# Tuning an antibody against a mite L-dopachrome isomerase

The surface this antibody covers combines short helical stretches, a lysine-bearing loop and the target's C-terminal tail, where acidic and hydrophobic side chains sit together. The target is an L-dopachrome isomerase from Acariformes, possibly one domain of it, and the binder is an antibody Fv. All structures and binding effects here are model predictions, so experiments might show something different.

Target sequence: MPTLEVQTNVDASKLTPELAGKAAQVVADALGKPKSYVIVSFKSAVMSMGGESGPTAIAHLGSIGKIDREMNKKTSKALSAFLVKELGLPEDKFYIMFHNLNKENVGWKGTTFDDFL

Starting antibody: VH: QVQLVQSGAEVKKPGSSVKVSCKASGGTSNYYVIGWVRQAPGQGLEWVGSVIMTSGDANYARKFQGRVTITADKSSNIAYMELTSLRFEDTAVYYCARIDENFYSASSDYDTDDSVVWGQGTTVTVSS VL: QSALTQPPSASGSPGQSVTISCTGTYNDKRFRYFISWYQQHAGKVPKLMIFEVSKRLSGVPDRFSGSKSGNTASLTVSGLQAEDEADYYCSSFNFFVLDAVFGGGTKLTVL

Backbone model:
Amino acid sequence: MPTLEVQTNVDASKLTPELAGKAAQVVADALGKPKSYVIVSFKSAVMSMGGESGPTAIAHLGSIGKIDREMNKKTSKALSAFLVKELGLPEDKFYIMFHNLNKENVGWKGTTFDDFL
Amino acid sequence: QVQLVQSGAEVKKPGSSVKVSCKASGGTSNYYVIGWVRQAPGQGLEWVGSVIMTSGDANYARKFQGRVTITADKSSNIAYMELTSLRFEDTAVYYCARIDENFYSASSDYDTDDSVVWGQGTTVTVSS
Amino acid sequence: QSALTQPPSASGSPGQSVTISCTGTYNDKRFRYFISWYQQHAGKVPKLMIFEVSKRLSGVPDRFSGSKSGNTASLTVSGLQAEDEADYYCSSFNFFVLDAVFGGGTKLTVL
């Protein structure tokens, strides 16, 4: 049940279902979790960094576990390489926010993941 | 088509160790689990443990904690199960099974024969 | 010791229906959602028939059906045929925790 949400001012024509599928694979590989449970969302937004409107993004990666100091470095490396390659983002113009979720706070199948984990 | 080929039969003395290999070939999925299930003569199926091939993350049934190690070599697609401090009651056929992510996928392809594929089994006999 | 309880045997005549039960404890919540059924003929490897309680694999005859009520899953074999004589195991595999349990098995005899 990992989630990846990306907002960017990169041309919306690049934000395709195929891109979301590739991102899901990157997240699955980085976290060691099944791709089929990864939800990816890409959104276009009006953005600035440092008051400038050049290419930028905000990414949020949520997961129940697999979020800690050492894992985050590994995931950041993989996900940053993906965003640079696929969206043409400069490597210093986006942030990735990592969220370690509690299983009782993630709903699924009418209950929470606390019922399955 | 997915195939699992296991290493050959073993005869072991009590107190020794056995390491069974399971080589997966075929298939297109990058994510799968190799599970290990044993069956003593005339008995039912018993879960031993499993490993995720891509990450090497493993989990062991409580009964085998401390005696079993399950590992993955993803470059060769071989999983290993090593059982130590063997006892007579460890005499069994040891199966590996490949559990593909399609078994748990929300996708429409629930009908694939490749969701769970079994190896041929490896007979381990513990005898003095 | 199995967390899933099956009757050790079941029998029926050709053309009849047989139901095999698989009862878990409700305290083992991690395993109650992922019930599968396996068929094993003598000397053969097990074969997955039903997964997620009631979903039948392609190629499995529709006379095999699965259901669940409370803590009990059931496999029903209708229109019983001689080749249905085998051992049947219920199982639960929770891939989130990489752990599984099997029932003790039911030997189905076709009379």
């Amino acid at each position: 049940m990992p989630t990846l949400e990306v907002q960017t001012n990169v041309d919306a024509s690049k934000l395709t279902p195929e891109l979301a599928g590739k991102a899901a694979q990157v997240v699955a590989d980085a976290l060691g979790k099944p791709k089929s449970y990864v939800i990816v969302s890409f959104k276009s937004a009006v953005m600035s960094m440092g008051g400038e409107s050049g290419p930028t993004a905000i990414a949020h990666l949520g997961s129940i576990g697999k979020i800690d100091r050492e894992m985050n470095k590994k995931t950041s490396k993989a996900l940053s390489a993906f965003l640079v390659k696929e969206l043409g983002l400069p490597e210093d113009k986006f942030y990735i926010m990592f969220h370690n979720l509690n299983k009782e706070n993630v709903g699924w199948k009418g209950t929470t993941f606390d019922d399955f984990l | 088509q997915v195939q699992l080929v296991q290493s050959g039969a073993e005869v072991k003395k009590p107190g020794s160790s056995v390491k069974v290999s399971c080589k997966a070939s075929g298939g297109t999925s990058n994510y799968y689990v190799i599970g290990w299930v044993r069956q003593a003569p005339g008995q039912g199926l018993e879960w031993v443990g499993s490993v995720i091939m891509t990450s090497g993350d493993a989990n062991y049934a409580r009964k085998f904690q401390g005696r079993v190690t399950i590992t993955a070599d993803k470059s060769s697609n071989i999983a290993y199960m090593e059982l130590t401090s063997l006892r007579f009651e460890d005499t069994a056929v040891y199966y590996c099974a490949r559990i593909d992510e399609n078994f748990y996928s929300a996708s429409s392809d629930y009908d694939t024969d490749d969701s769970v594929v079994w190896g041929q089994g490896t007979t381990v006999t513990v005898s003095s | 010791q199995s967390a899933l309880t099956q009757p050790p045997s079941a029998s029926g005549s050709p053309g009849q229906s047989v139901t095999i039960s698989c009862t878990g404890t409700y305290n083992d919540k991690r395993f109650r959602y992922f019930i599968s059924w396996y068929q094993q003929h003598a000397g053969k490897v097990p074969k997955l028939m039903i997964f997620e309680v009631s979903k039948r694999l392609s190629g499995v005859p529709d006379r095999f059906s699965g259901s669940k009520s409370g803590n009990t899953a059931s496999l029903t074999v209708s229109g019983l045929q001689a080749e249905d004589e085998a051992d049947y195991y219920c199982s639960s595999f929770n891939f989130f925790v990489l752990d599984a349990v099997f029932g003790g098995g039911t030997k189905l005899t076709v009379l």

Numbering runs sequentially along each chain, without an antibody numbering scheme. Antibody residues are marked heavy or light, and unmarked residues belong to the target. Each step mutates the parent, meaning the best design so far.

## Step 1: heavy T54I and heavy F103L

Problem: Neither heavy Thr54 in CDR-H2 nor heavy Phe103 in CDR-H3 holds a steady contact with the target. What do T54I and F103L do?

Solution: Computed binding goes up sharply, and this becomes the parent. Heavy Ile54 rests against Asp29 and Gly32, while heavy Leu103 makes no lasting contact. Nearby, heavy Asn30 gains a hydrogen bond to Asp29, and the heavy Ala106 backbone bonds to Ser36. Glycine leaves room for a close approach, which isoleucine plausibly exploits, though the mutations are not tested separately.

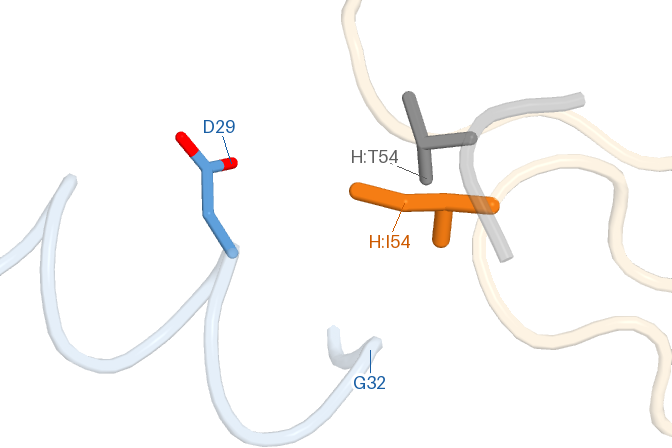
Heavy T54I beside Asp29 and Gly32, with the old side chain gray, the new one orange and target residues blue. The close-ups each come from a single predicted structure, whose polar contacts are dashed; the text counts only contacts that most of the models share.

## Step 2: heavy I54M and light Y33L

Problem: Heavy Ile54 lies against Asp29 and Gly32, and light Tyr33 in CDR-L1 against Phe116. How do I54M and Y33L compare?

Solution: The variant is expected to be a much weaker binder, so the parent stays. Heavy Met54 only grazes Asp29, light Leu33 still meets Phe116, and heavy Ala106 loses Ser36. Flexible methionine may fit less snugly than branched isoleucine, and leucine may be a poor substitute for a ring.

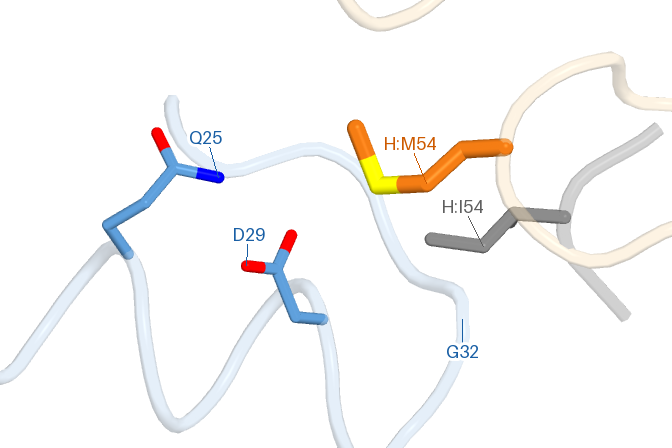
Heavy I54M with Gln25, Asp29 and Gly32.

## Step 3: heavy E101D and heavy Y110L

Problem: In CDR-H3, heavy Glu101 touches Pro34 and hydrogen-bonds to the Lys35 backbone, while heavy Tyr110 has no stable contact. What follows from E101D and Y110L?

Solution: Computed binding drops steeply, and both are discarded. Heavy Asp101 keeps Pro34 but loses the backbone bond, heavy Leu110 stays off the target, and heavy Ala106 lets go of Ser36. Aspartate has the same charge but is one carbon shorter, so it probably cannot reach.

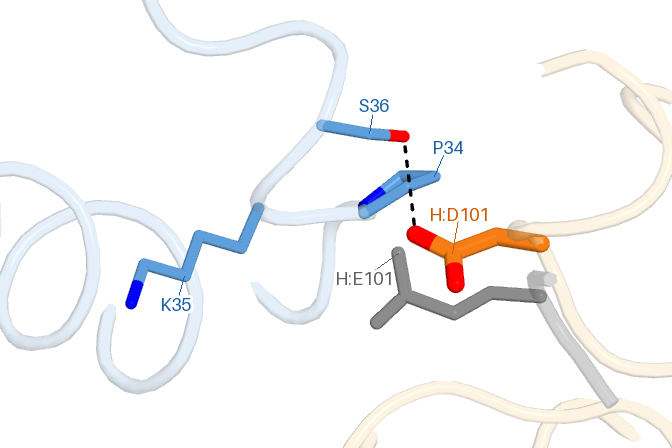
Heavy E101D with Pro34, Lys35 and Ser36.

## Step 4: heavy Y31F and light R32Y

Problem: Heavy Tyr31 in CDR-H1 covers Gly32, Lys33 and Pro34, whereas light Arg32 has no regular partner. What comes of Y31F and R32Y?

Solution: This design is expected to be a stronger binder and becomes the parent. Heavy Phe31 covers the same residues, and light Tyr32 makes no steady contact. Heavy Glu101 adds a bond to the Ser36 backbone, and light Arg30 settles against Asp115, close to the like-charged Lys103. The ring seems sufficient without its hydroxyl, but the mutated residues' own contacts do not explain the gain.

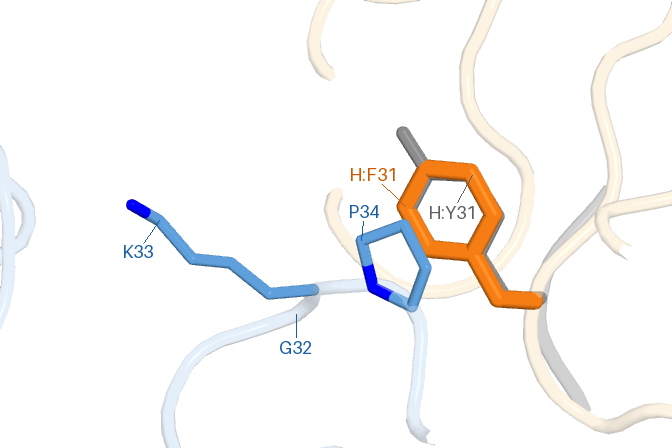
Heavy Y31F with Gly32, Lys33 and Pro34.

## Step 5: heavy I54T and light L98G

Problem: Heavy Ile54 contacts Asp29 and Gly32, while light Leu98 in CDR-L3 has no consistent contact. Where do I54T and L98G lead?

Solution: Computed binding goes down a long way, leaving the parent in place. Heavy Thr54 merely brushes Gly32, and light Gly98 gains no partner. Also lost are the bonds from heavy Asn30 to Asp29 and heavy Glu101 to the Ser36 backbone, plus light Lys29's salt bridge with Asp115. This fits a preference for isoleucine, although glycine could also loosen CDR-L3.

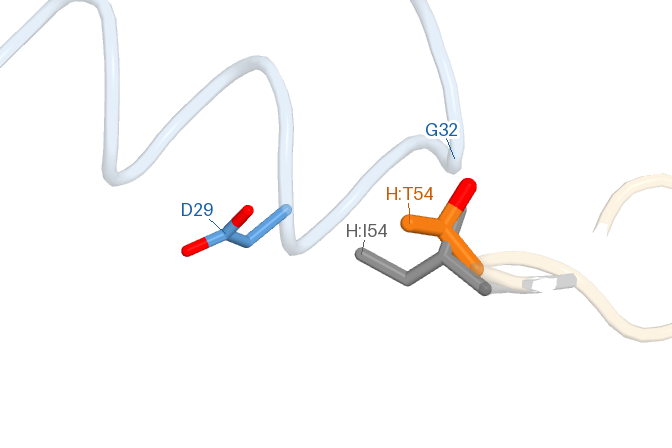
Heavy I54T with Asp29 and Gly32.

## Step 6: heavy S55L and heavy Y104W

Problem: Heavy Ser55 skims Gly32 and Lys66, and heavy Tyr104 hydrogen-bonds through its backbone to Tyr37. What happens when S55L and Y104W enlarge both?

Solution: A far weaker binder is expected, and the pair is dropped. The model cannot place the antibody reliably, so there are no new contacts to interpret. Either side chain might crowd the interface.

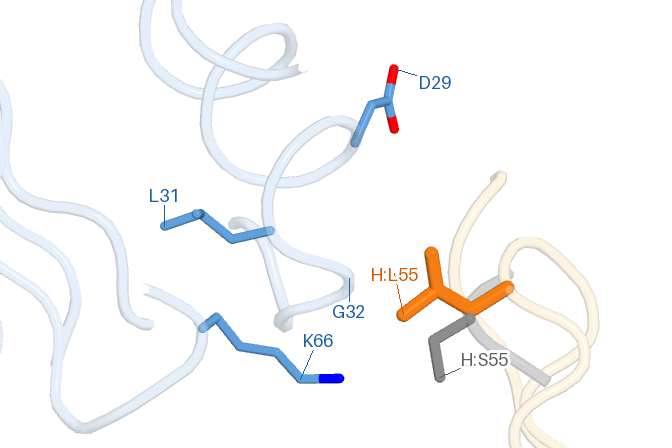
Heavy S55L with Asp29, Leu31, Gly32 and Lys66.

## Step 7: light N94Q and light F95Q

Problem: In CDR-L3, light Asn94 hydrogen-bonds to the Phe116 backbone, and light Phe95 just reaches Pro34. How does the design respond to N94Q and F95Q?

Solution: Computed binding falls heavily, with no dependable pose, and the parent stands. The longer amide may overshoot its backbone partner, or the loop may need phenylalanine's nonpolar bulk.

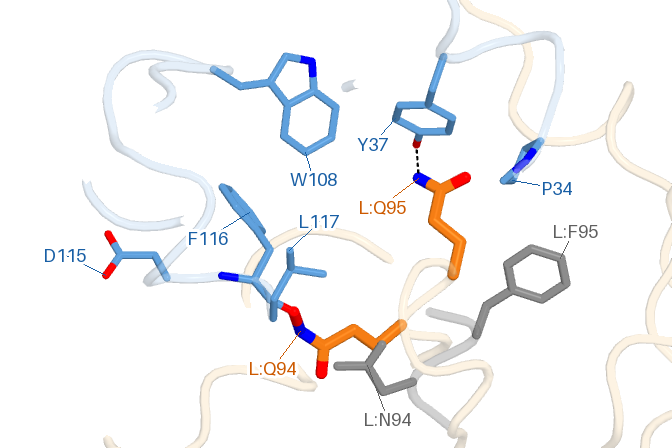
Light N94Q and F95Q with target residues including Pro34, Tyr37 and Phe116.

## Step 8: heavy S105R and light R30T

Problem: Heavy Ser105 grazes Ser36. Light Arg30 lies along Asp115, Phe116 and Leu117, bonds to the Leu117 backbone and sits near Lys103. What is the effect of S105R and R30T?

Solution: The result is expected to be a much weaker binder and is set aside. Heavy Arg105 still only grazes Ser36, while light Thr30 has no steady hold on the target. Contacts gained by light Phe95 with Pro34 and light Phe96 with Trp108 do not compensate. Arginine's reach along the tail probably outweighs any repulsion from Lys103.

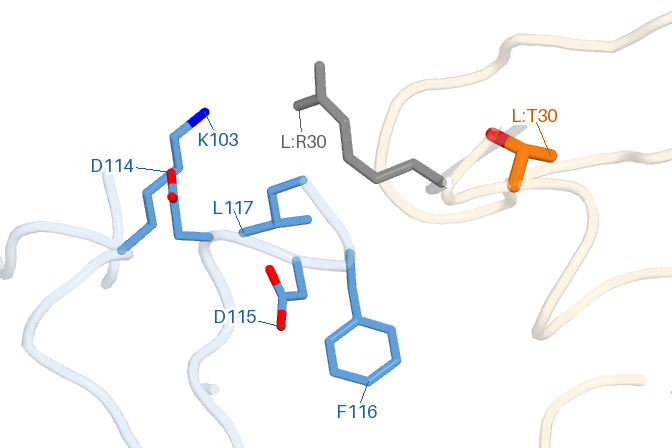
Light R30T with Lys103 and the tail from Asp114 to Leu117.

## Step 9: heavy N30H and light R30H

Problem: Heavy Asn30 hydrogen-bonds to Asp29, and light Arg30 spans Asp115 to Leu117. How do the histidines of N30H and R30H fare?

Solution: Computed binding goes down, so neither is kept. Heavy His30 nestles against Gln25 and Asp29 and bonds to both, but light His30 only brushes Asp115 and Leu117. Heavy Glu101 also loses its bond to the Ser36 backbone. The looser hold on the tail may outweigh the added heavy-chain contacts.

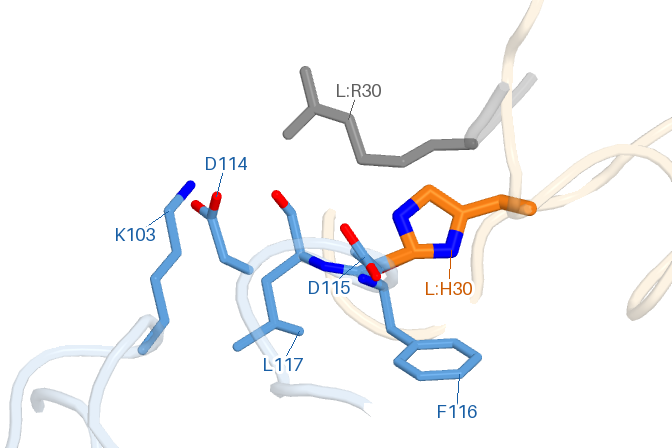
Light R30H with Lys103, Asp115, Phe116 and Leu117.

## Step 10: heavy S105A and light K29R

Problem: Heavy Ser105 lightly touches Ser36, and light Lys29 leans on Asp115, forming a salt bridge. What changes with S105A and K29R?

Solution: Computed binding stays about level, and the parent is retained. Heavy Ala105 skims Ser36 and Tyr37, and light Arg29 preserves the salt bridge. Elsewhere, heavy Tyr110 meets Ser36 and light Lys55 approaches the like-charged Lys109. Either positive side chain appears able to pair with Asp115.

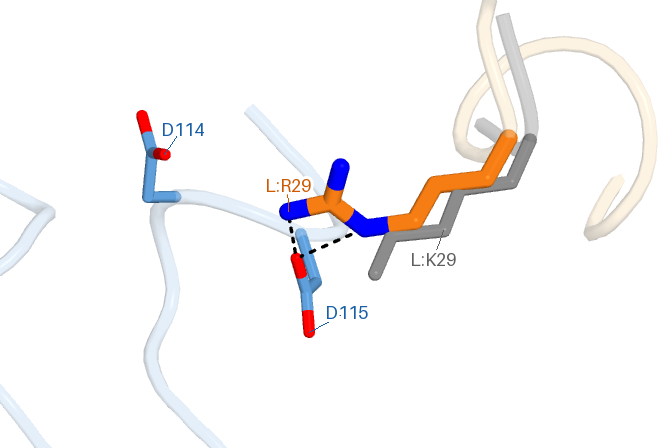
Light K29R with Asp114 and Asp115.

## Step 11: light Y33P and light F95V

Problem: Light Tyr33 rests on Phe116, and light Phe95 has marginal contact with Pro34. What happens when Y33P and F95V replace both aromatic rings?

Solution: The mutant is expected to be a far weaker binder and goes no further. Light Pro33 still touches Phe116, but light Val95 has no steady contact. Heavy Tyr104 picks up Pro34, while light Arg30 loses Asp115 and its bond to Leu117. Proline may reshape CDR-L1, which would explain its neighbour slipping.

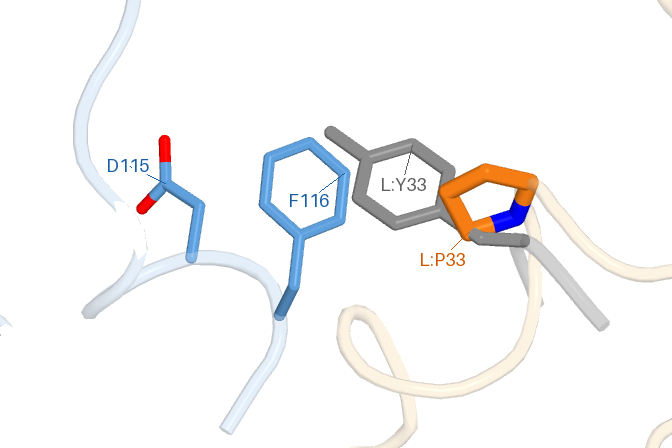
Light Y33P with Asp115 and Phe116.

## Step 12: heavy E101Q and light Y33M

Problem: Heavy Glu101 touches Pro34 and bonds to Ser36 and the backbone of Lys35 and Ser36. Light Tyr33 meets Phe116. What do E101Q and Y33M bring?

Solution: Computed binding declines sharply, the pose becomes uncertain, and the parent remains. Glutamine has glutamate's length but lacks its charge, which may matter at the start of a helix, where backbone NH groups welcome a carboxylate. Losing the light-chain ring could contribute too.

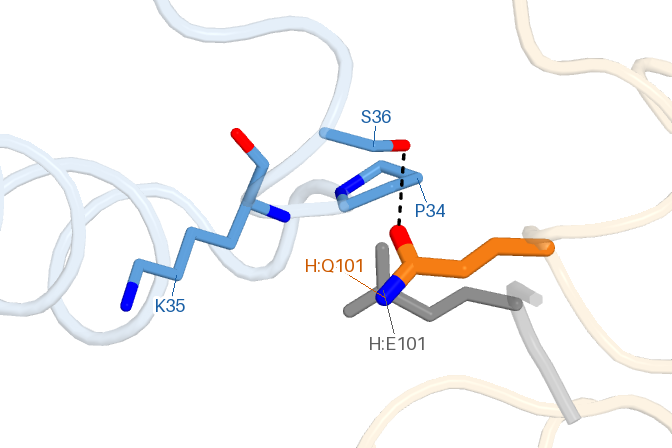
Heavy E101Q with Pro34, Lys35 and Ser36.

## Step 13: heavy D57Y and light K29R

Problem: Heavy Asp57 in CDR-H2 forms a salt bridge with Lys66, as light Lys29 does with Asp115. How does D57Y combined with K29R perform?

Solution: It is expected to be a much weaker binder and is not carried forward. Heavy Tyr57 finds no steady partner, and light Arg29 now hardly reaches Asp115. Since K29R was tolerated in step 10, losing the charge opposite Lys66 is the likelier cause.

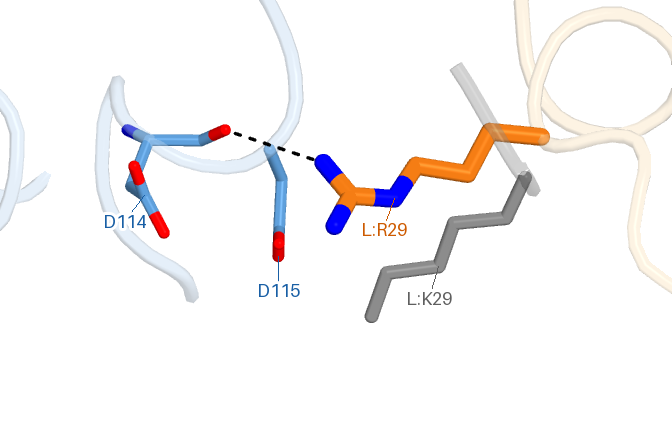
Light K29R with Asp114 and Asp115.

## Step 14: heavy D57V and light F95N

Problem: Heavy Asp57 pairs with Lys66, and light Phe95 sits at the edge of Pro34. What results from D57V and F95N?

Solution: Down goes computed binding, by a wide margin, and the parent is unchanged. No trustworthy pose emerges. Valine cannot form the salt bridge, which fits step 13, but the missing phenylalanine may share the blame.

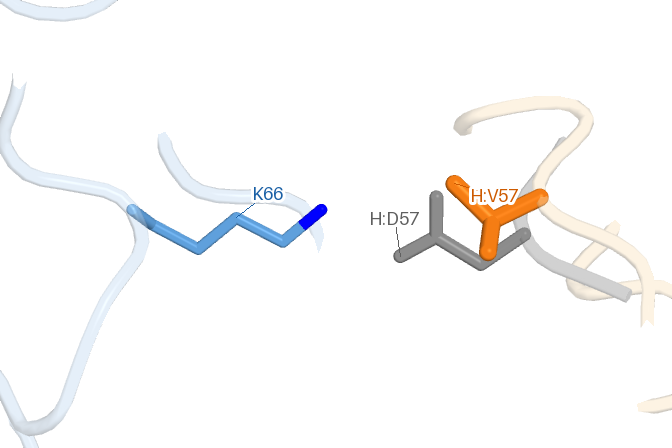
Heavy D57V near Lys66, with the variant laid onto the earlier design's pose.

## Step 15: heavy E101A and light R30T

Problem: Heavy Glu101 bonds to Lys35 and Ser36, while light Arg30 holds the tail. What do the shorter side chains of E101A and R30T do?

Solution: The variant is expected to be a far weaker binder, with no settled placement, and is discarded. Both mutations remove a long, charged hydrogen-bonding side chain, so separate parts of the interface probably suffer together.

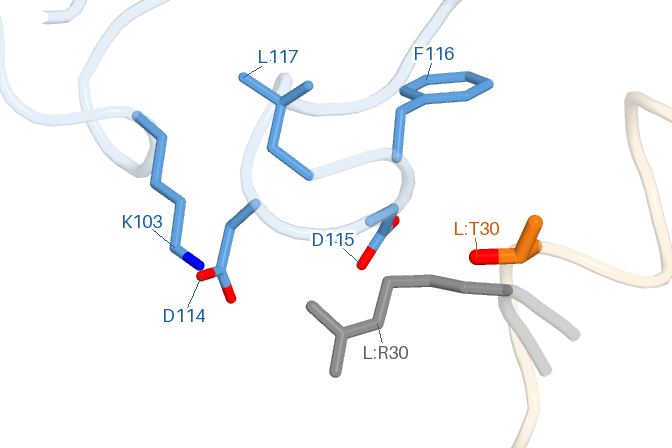
Light R30T with Lys103, Asp115, Phe116 and Leu117.

## Step 16: heavy F31Y and heavy S105K

Problem: Heavy Phe31 covers Gly32, Lys33 and Pro34, and heavy Ser105 brushes Ser36. How do F31Y and S105K affect the design?

Solution: Computed binding goes down, and the parent is kept. Heavy Tyr31 covers the same residues, heavy Lys105 skims Ser36 and Tyr37, and light Tyr33 gains a hydrogen bond to Lys109. These contacts do not explain the decline. The restored hydroxyl may be unfavorable, or the added positive charge may suit this lysine-rich area poorly.

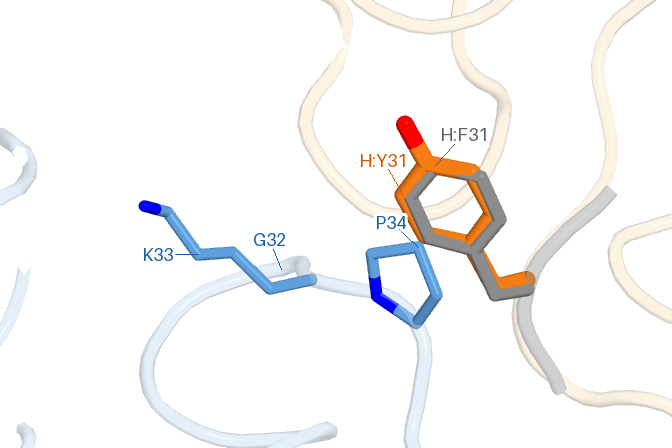
Heavy F31Y with Gly32, Lys33 and Pro34.

## The final design

The best design comes from step 4 and carries heavy Y31F, T54I and F103L with light R32Y. It is expected to be a much stronger binder than the starting antibody, and its interface is predicted with confidence.

Final antibody: VH: QVQLVQSGAEVKKPGSSVKVSCKASGGTSNFYVIGWVRQAPGQGLEWVGSVIMISGDANYARKFQGRVTITADKSSNIAYMELTSLRFEDTAVYYCARIDENLYSASSDYDTDDSVVWGQGTTVTVSS VL: QSALTQPPSASGSPGQSVTISCTGTYNDKRFYYFISWYQQHAGKVPKLMIFEVSKRLSGVPDRFSGSKSGNTASLTVSGLQAEDEADYYCSSFNFFVLDAVFGGGTKLTVL

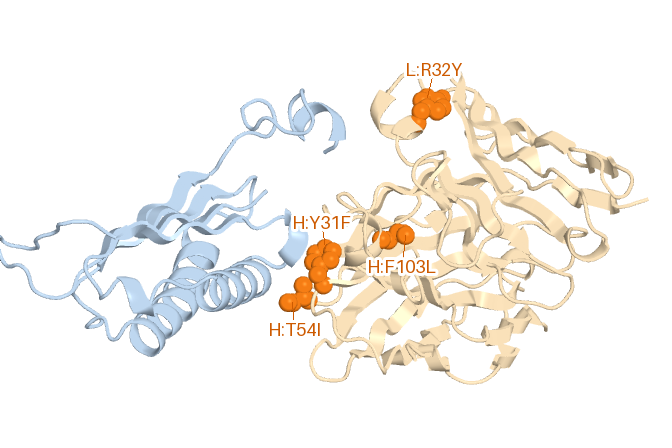
The final complex, with the target pale blue, the antibody pale orange and side chains that differ from the start as orange spheres.

## What this target wants

Because mutations come in pairs, preferences at single positions are inferences. On the heavy chain, the predictions favor isoleucine at 54 against Asp29 and Gly32, a hydrogen-bond donor at 30 for Asp29, and an aromatic ring at 31, possibly best as phenylalanine, over Gly32 to Pro34. They also favor aspartate at 57 opposite Lys66, and glutamate's combined length and charge at 101 for Lys35 and Ser36.

On the light chain, they favor a positive residue at 29 for Asp115, arginine at 30 along the tail, and tyrosine at 33 against Phe116. The favored design also keeps light Asn94 bonded to the Phe116 backbone and light Phe95 beside it. Light Phe96 and Val97, never varied, provide hydrophobic cover for Leu117.

The predictions argue against shortening or neutralizing heavy Glu101, replacing heavy Asp57 or light Arg30, and giving up the rings at light 33 and 95. Extra bulk at heavy 55 and 104, or a long positive side chain at heavy 105, also appears only in designs expected to bind more weakly.